Biochemist: The target is a bacterial adenine phosphoribosyltransferase: MFEETLKFYQNFPKEGINFVDIMPFMQDKEVFTKLIGEIGRHVTAPTVAAPEARAFLFCAPLLTSDSGVTNVVPFRKKGKLPHSGDDLQSIEIMKEYGPDNLYFRKSDIAAGKAEDGIFKIAIIDDVLATGGTAEGIAKALDALTIDVDGKEYGVKVTEFIFLAELDGLYGRNRLEKIAPVHSIAHIR

The starting minibinder is: MINVNSLLELAYAFADLFKEEGDEDLLDNLDVPAVRAKQKLEKKGIKTITKEELKEIAKEVKKELF

A model of the two together, with the target as the first chain:
Amino acid sequence: MFEETLKFYQNFPKEGINFVDIMPFMQDKEVFTKLIGEIGRHVTAPTVAAPEARAFLFCAPLLTSDSGVTNVVPFRKKGKLPHSGDDLQSIEIMKEYGPDNLYFRKSDIAAGKAEDGIFKIAIIDDVLATGGTAEGIAKALDALTIDVDGKEYGVKVTEFIFLAELDGLYGRNRLEKIAPVHSIAHIR
Amino acid sequence: MINVNSLLELAYAFADLFKEEGDEDLLDNLDVPAVRAKQKLEKKGIKTITKEELKEIAKEVKKELF
């Protein structure tokens, strides 16, 4: 069902890219409801993190689902997140067209629930390709400590969830060294 | 023909080459050799390359990274 919903566009946005279009999931209420339910069954963390932009569309509905998700942490391009002090964090990742940076705020993580001194986080994205983006996010989060009212908290990535996995790029291999990987659809 | 500006095309090409040569343990980080090859080809002003031509670049990249 989910694999059949995906659409593909050759040479978009640039020559040589086979773009995976996930918008059809949001054009059928029943399909979208089932998708959110499936994602929610895999998420064990109360906080989800996602890079912009398409993944945001599938994270926000989790807040109203039967899942335990109560908090969403956006990872955004430069200049998109208001901040002060040392709140803003950056990570370098390898994107399709070279190195790039993503940014997030420690305060967005701290707004979530902690258990035993740890903020647990699931990483959600629309497509798993080589895994470089998700790995970069996960390594930055796993290395992070956050001071809240004089108490120091750790951060732990508990799982990765993707709408579509490009099996021929083996991105799963590097990610499974960090946490379990769940993909809704597989593209061979 | 492989578009040098497409990291995904390069990554798929490296996946094929590593599988063909029995180097399946090198499949874990396909973005790494793809980026290195892209940099080498861009310095030479090359915008497209065949899979056969990429084999020679792949030998260089493999020695440098692994």
């Amino acid at each position: 069902m989910f694999e059949e919903t995906l659409k593909f566009y050759q040479n978009f946005p640039k020559e040589g890219i086979n773009f995976v279009d996930i918008m059809p999931f949001m054009q059928d209420k029943e399909v979208f409801t089932k998708l959110i339910g499936e994602i929610g069954r895999h998420v064990t963390a109360p906080t989800v993190a996602a890079p912009e932009a398409r993944a945001f569309l599938f994270c926000a509905p989790l807040l109203t689902s039967d899942s335990g998700v109560t908090n969403v942490v956006p990872f955004r391009k430069k200049g998109k997140l208001p901040h002060s002090g040392d709140d803003l964090q950056s990570i370098e990742i390898m994107k399709e067209y070279g190195p790039d940076n993503l940014y997030f705020r420690k305060s967005d993580i701290a707004a979530g629930k902690a258990e035993d001194g740890i903020f647990k986080i699931a990483i959600i994205d629309d497509v798993l390709a080589t895994g470089g983006t998700a790995e970069g996010i996960a390594k930055a989060l796993d290395a992070l400590t956050i001071d809240v009212d004089g108490k120091e908290y750790g951060v732990k990535v508990t799982e990765f969830i993707f709408l579509a996995e490009l099996d021929g790029l083996y991105g799963r291999n590097r990610l499974e060294k960090i946490a379990p990987v769940h993909s809704i659809a597989h593209i061979r | 023909m492989i578009n040098v500006n497409s990291l995904l095309e390069l990554a798929y090409a490296f996946a094929d080459l590593f599988k063909e040569e029995g180097d399946e343990d090198l499949l874990d980080n396909l973005d790494v050799p793809a980026v290195r090859a892209k940099q080498k080809l861009e310095k030479k002003g090359i915008k497209t390359i065949t899979k056969e031509e990429l084999k020679e670049i792949a030998k260089e990249v493999k020695k440098e990274l692994f």

Structural biologist: Every structure and effect here is a model's prediction, plausible but untested by experiment.

Biochemist: What do L7V, L30K and D31N do?

Structural biologist: Binder Leu7 touches target Glu96, Leu30 meets target Leu169, and Asp31 rests on target Thr130 while forming a salt bridge with Arg174. Computed binding drops sharply, with no reliable placement. Burying a charge or losing the salt bridge could be responsible.

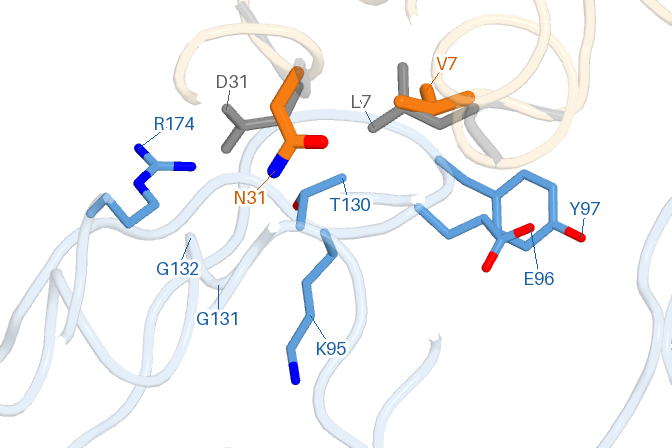
D31N and L7V, overlaid on the parent's pose near target Glu96, Thr130 and Arg174, with old side chains gray, new ones orange and target residues blue. Throughout, dashed lines are the polar contacts of just the one model drawn; the description keeps to bonds found in a majority of the models.

Biochemist: And L7A, L27I, D28N and L30I?

Structural biologist: Besides Leu7 and Leu30, this changes binder Leu27, against target Tyr170, and Asp28, which hydrogen-bonds to target Asn173 and pairs with Lys177. The variant is far less likely to bind, by the model, and its position is uncertain. Lost charge and altered packing are both suspects.

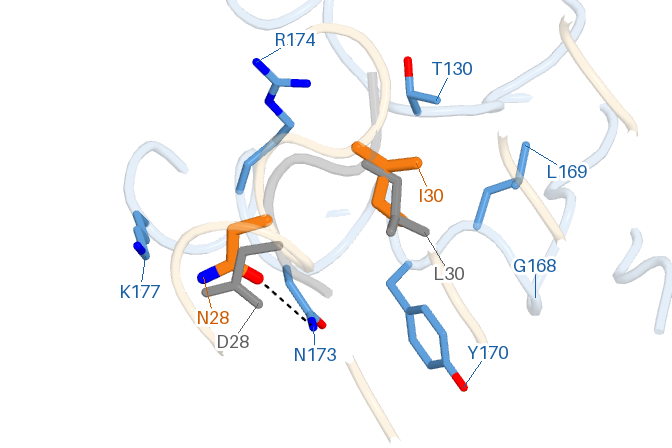
D28N and L30I near target Leu169, Asn173 and Lys177.

Biochemist: What about L8Y, Y12F, A15T and L27F?

Structural biologist: Binder Leu8 grazes target Ala129 and Leu169, Tyr12 covers target Gly168 and Leu169, and Ala15 and Leu27 flank target Tyr170. Predicted binding is much weaker. Without a dependable pose, crowding is only a guess.

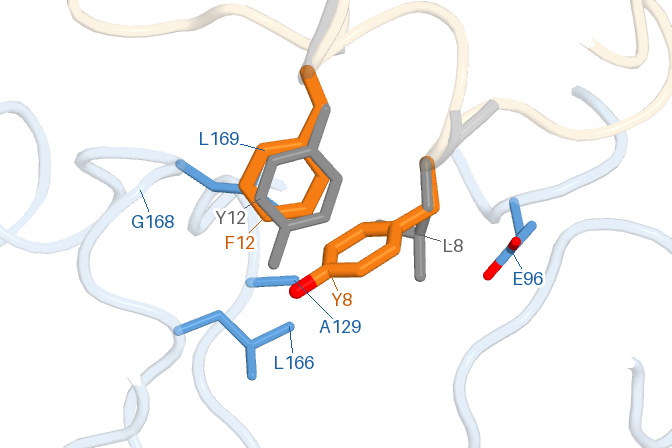
L8Y and Y12F overlaid on the parent's pose, near target Ala129, Gly168 and Leu169.

Biochemist: Next, L8K, L30M and K38S?

Structural biologist: Those two binder leucines border target Leu169, while Lys38 lies against target Tyr97. Computed binding plunges, and no convincing complex emerges. Lysine may suit the nonpolar surroundings poorly, but the substitutions cannot be separated.

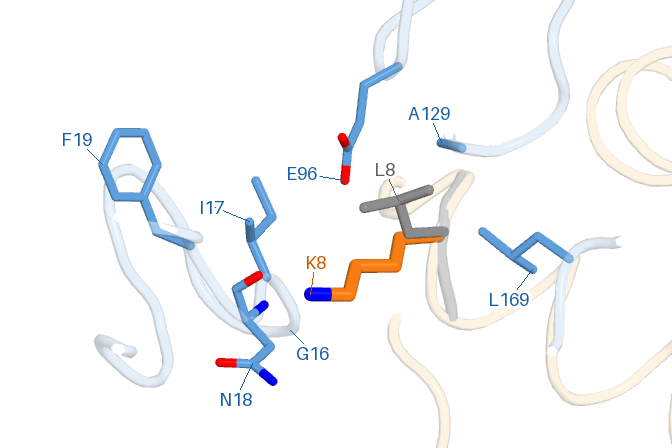
L8K overlaid on the parent's pose, near target Ile17, Ala129 and Leu169.

Biochemist: What does L30N do alone?

Structural biologist: It replaces the binder leucine on target Leu169. The design is predicted to bind far more weakly, with no trustworthy pose. Asparagine is similar in size but polar, suggesting that this spot needs hydrophobic packing.

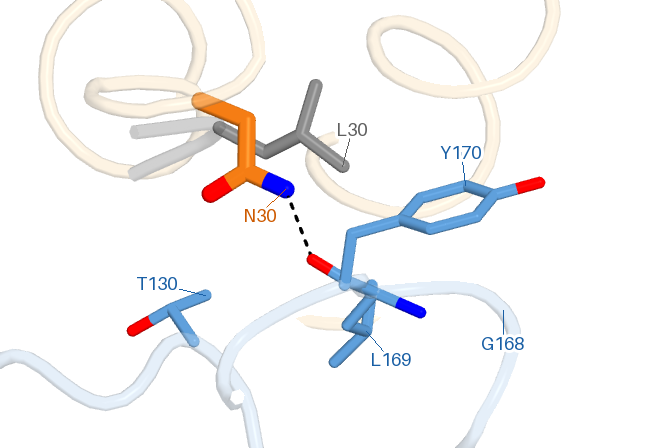
L30N near target Thr130 and Leu169.

Biochemist: And A11L, A15K and L30R?

Structural biologist: Binder Ala11 skims target Thr130 and Leu169, close to Leu30, while Ala15 meets target Tyr170. Binding becomes much less likely, by the model, which cannot settle on a placement. Long, charged side chains probably fit this patch badly.

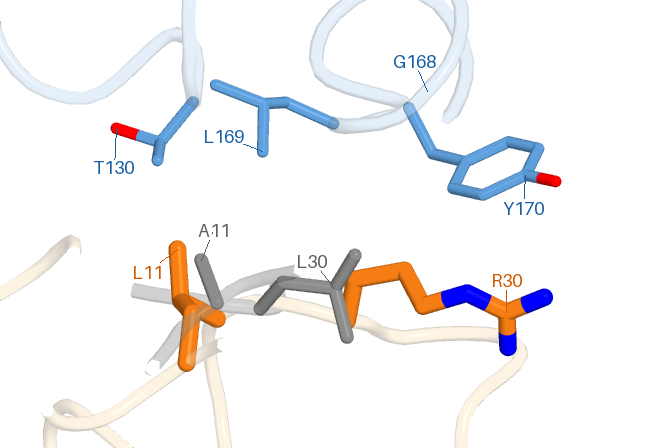
L30R and A11L near target Thr130, Leu169 and Tyr170.

Biochemist: How about N3S, L8F and K38A?

Structural biologist: Binder Asn3 brushes target Glu15 and Gly16, Leu8 is lightly engaged, and Lys38 leans on target Tyr97. Computed binding goes down. Ser3 remains marginal and Phe8 packs against target Glu96, Ala129 and Leu169, but Ala38 loses Tyr97, perhaps outweighing that gain.

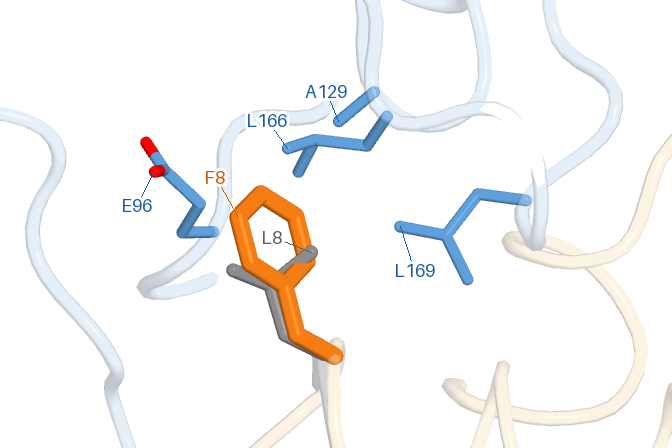
L8F near target Glu96, Ala129 and Leu169.

Biochemist: Then E9F, D28E, D31Q and K38Q?

Structural biologist: Binder Glu9 just reaches target Gly16, the aspartates pair with target Lys177 and Arg174, and Lys38 meets target Tyr97. Predicted binding falls steeply, leaving no credible pose. Lengthening one acid and neutralizing the other may disrupt both salt bridges.

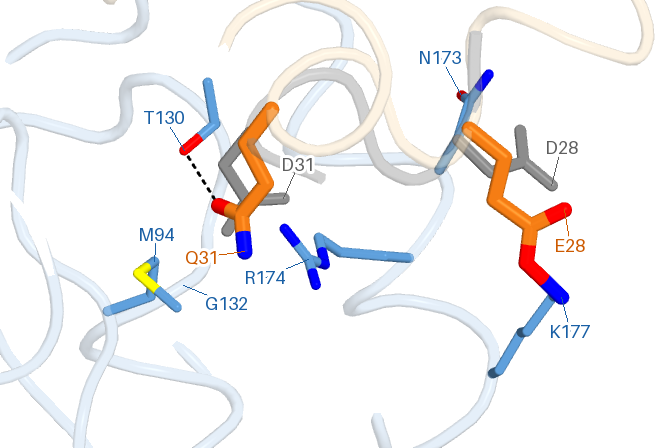
D31Q and D28E near target Asn173, Arg174 and Lys177.

Biochemist: What about L8W alone?

Structural biologist: Binder Leu8 makes only glancing contact with target Ala129 and Leu169. Computed binding is essentially unchanged, so the parent stays. Trp8 hydrogen-bonds to target Glu96 and packs against Ala129, Leu166 and Leu169, while binder Ser6 loses packing on target Gly16. The gains and loss may cancel.

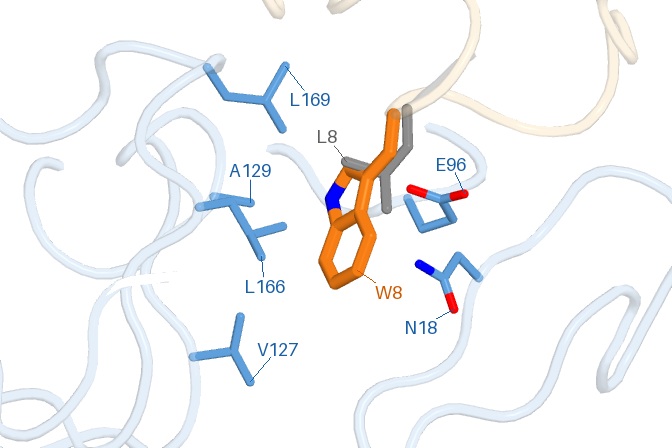
L8W near target Glu96, Ala129, Leu166 and Leu169.

Biochemist: And V35Y?

Structural biologist: Binder Val35, in the second helix, touches target Met94. The variant is predicted to bind more tightly and becomes the parent. Tyr35 extends to target Gly98 and Pro99, and binder Leu7 and Asp31 now meet Met94 too, although Ser6 packing loosens. The broad ring probably covers surface that valine cannot reach.

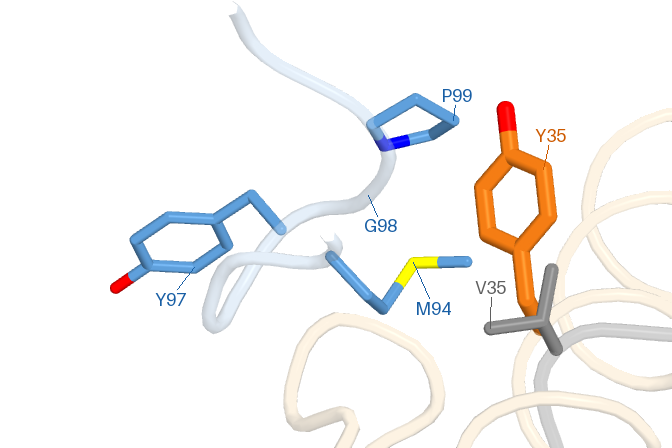
V35Y near target Met94, Tyr97, Gly98 and Pro99.

Biochemist: What follows from A11Q, A13G and L26Y?

Structural biologist: Binder Ala11 grazes target Thr130 and Leu169; Ala13 and Leu26 make no lasting target contact. Computed binding goes down heavily. Gln11 packs against Thr130, but binder Lys19 loses its hydrogen bond to target Tyr170. Glycine might also destabilize the first helix.

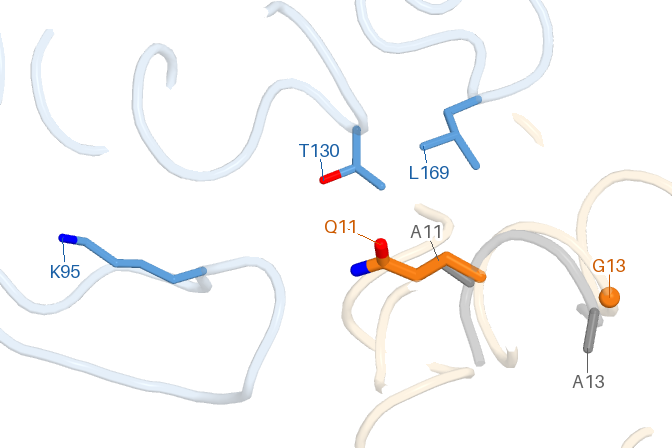
A11Q and A13G, with target Lys95, Thr130 and Leu169.

Biochemist: And N5Q, D23E and D25K?

Structural biologist: Binder Asn5 skims target Glu96 and Tyr97, and neither aspartate engages the target. Predicted binding holds about level, and the parent is retained. Gln5 only brushes Tyr97 and the others stay clear, which likely explains the indifference.

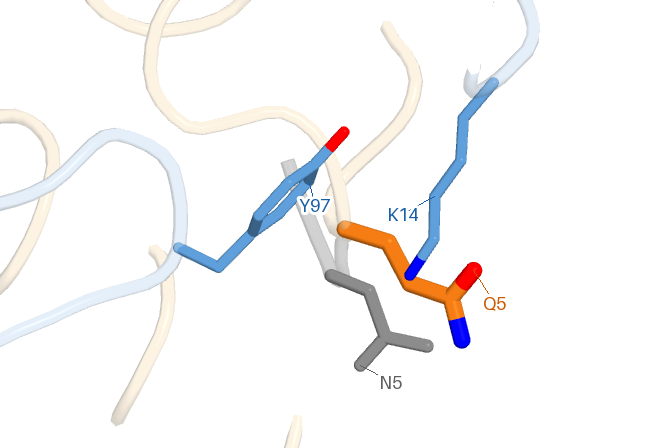
N5Q near target Lys14 and Tyr97.

Biochemist: What about A11Q with L17I, P33I and K59E?

Structural biologist: Of these binder residues, only Ala11 reaches the target, lightly, at Thr130 and Leu169. This combination is more likely to bind, by the model, and is carried forward. Gln11 packs against Thr130, binder Ala15 meets target Tyr170, and Asp28 trades its hydrogen bond to target Asn173 for one with Arg174. Binder Lys19 again loses its hydrogen bond, and Leu7 leaves target Met94. Removing proline may steady the second helix. Since A11Q features in both a loss and a gain, its companions evidently matter.

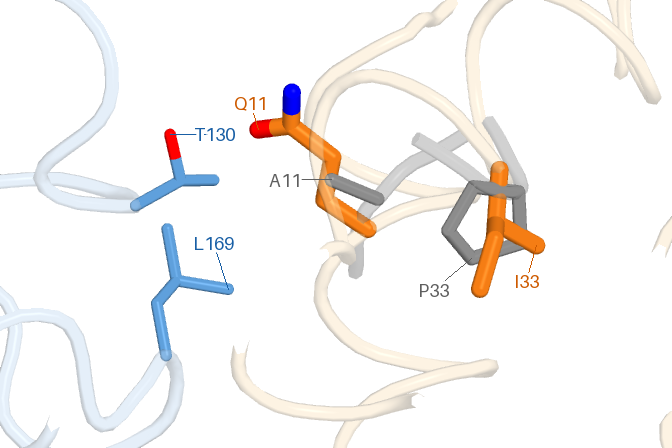
A11Q and P33I, with target Thr130 and Leu169.

Biochemist: Next, L8M, D25K and K44R?

Structural biologist: Binder Leu8 now rests on target Ile17, while Asp25 and Lys44 are off the interface. Computed binding goes up, making this the parent. Met8 also rests on Ile17 and the others remain uninvolved, so the contacts leave the gain unexplained.

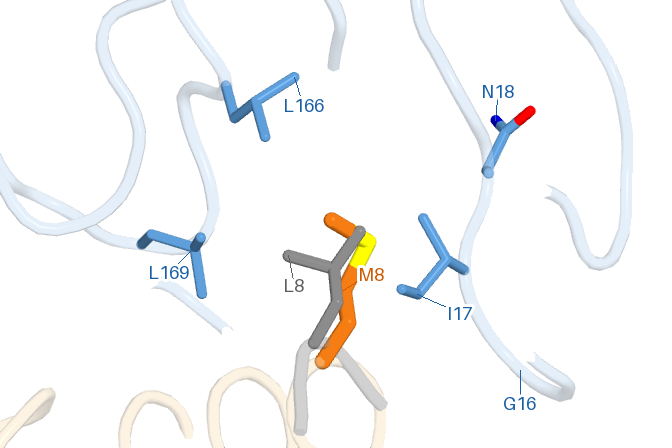
L8M near target Ile17, Leu166 and Leu169.

Biochemist: What does D31L do?

Structural biologist: Binder Asp31 touches target Met94 and Thr130 and pairs with Arg174. The variant is predicted to bind much more weakly. Leu31 shifts toward target Lys95 and Glu96; binder Gln11 and Leu30 lose Thr130, and Tyr35 loses Met94. The salt bridge probably anchors this whole region.

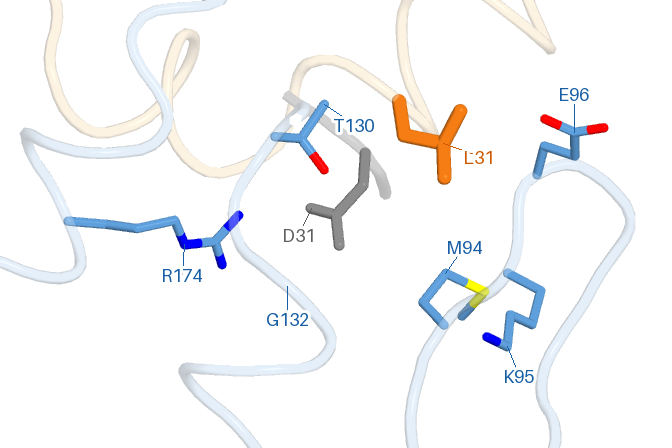
D31L near target Lys95, Glu96, Thr130 and Arg174.

Biochemist: And N3H, S6E, L27F and L30F?

Structural biologist: Binder Asn3 hydrogen-bonds to target Glu15, and Ser6 to the target's Gly16 backbone. Leu27 meets target Tyr170, and Leu30 target Thr130 and Leu169. Computed binding falls substantially. Both phenylalanines keep those partners, but both hydrogen bonds vanish, and Glu6 sits against Glu15, possibly repelling it. Binder Leu7 gains target Tyr97 as Tyr35 loses it, and Asp28 packing on target Arg174 disappears.

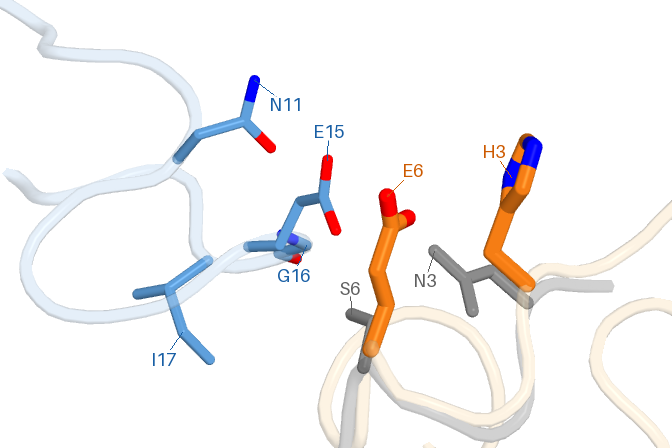
S6E and N3H near target Glu15, Gly16 and Ile17.

Biochemist: Which design comes out best?

Structural biologist: The one combining V35Y with A11Q, L17I, P33I, K59E, L8M, D25K and K44R. It has a confidently modelled interface and is predicted to bind far more tightly than the start: MINVNSLMELQYAFADIFKEEGDEKLLDNLDVIAYRAKQKLEKRGIKTITKEELKEIAEEVKKELF

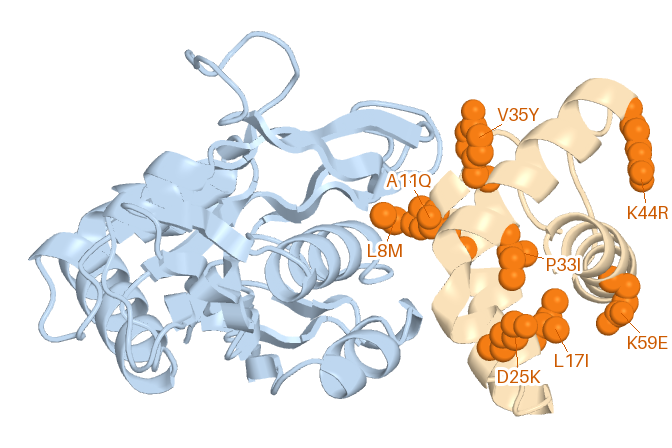
The final complex, with the target pale blue, the binder pale orange and substituted side chains as orange spheres.

Biochemist: So what does this target want?

Structural biologist: The predictions favor binder Leu30 against target Leu169, Asp31 paired with target Arg174, and Tyr35 spread over target Met94 through Pro99. Single substitutions support those three choices. Grouped changes suggest keeping binder Asp28 by target Lys177, Tyr12, Ala15 and Leu27 around target Leu169 and Tyr170, and small hydrogen-bonding residues at positions 3 and 6. Binder position 8 accommodates leucine, methionine or tryptophan, though extra contacts alone promise no gain. The predictions argue against polar replacements for Leu30, removing Asp31's charge and, more tentatively, placing an acid beside target Glu15 or glycine within the first helix.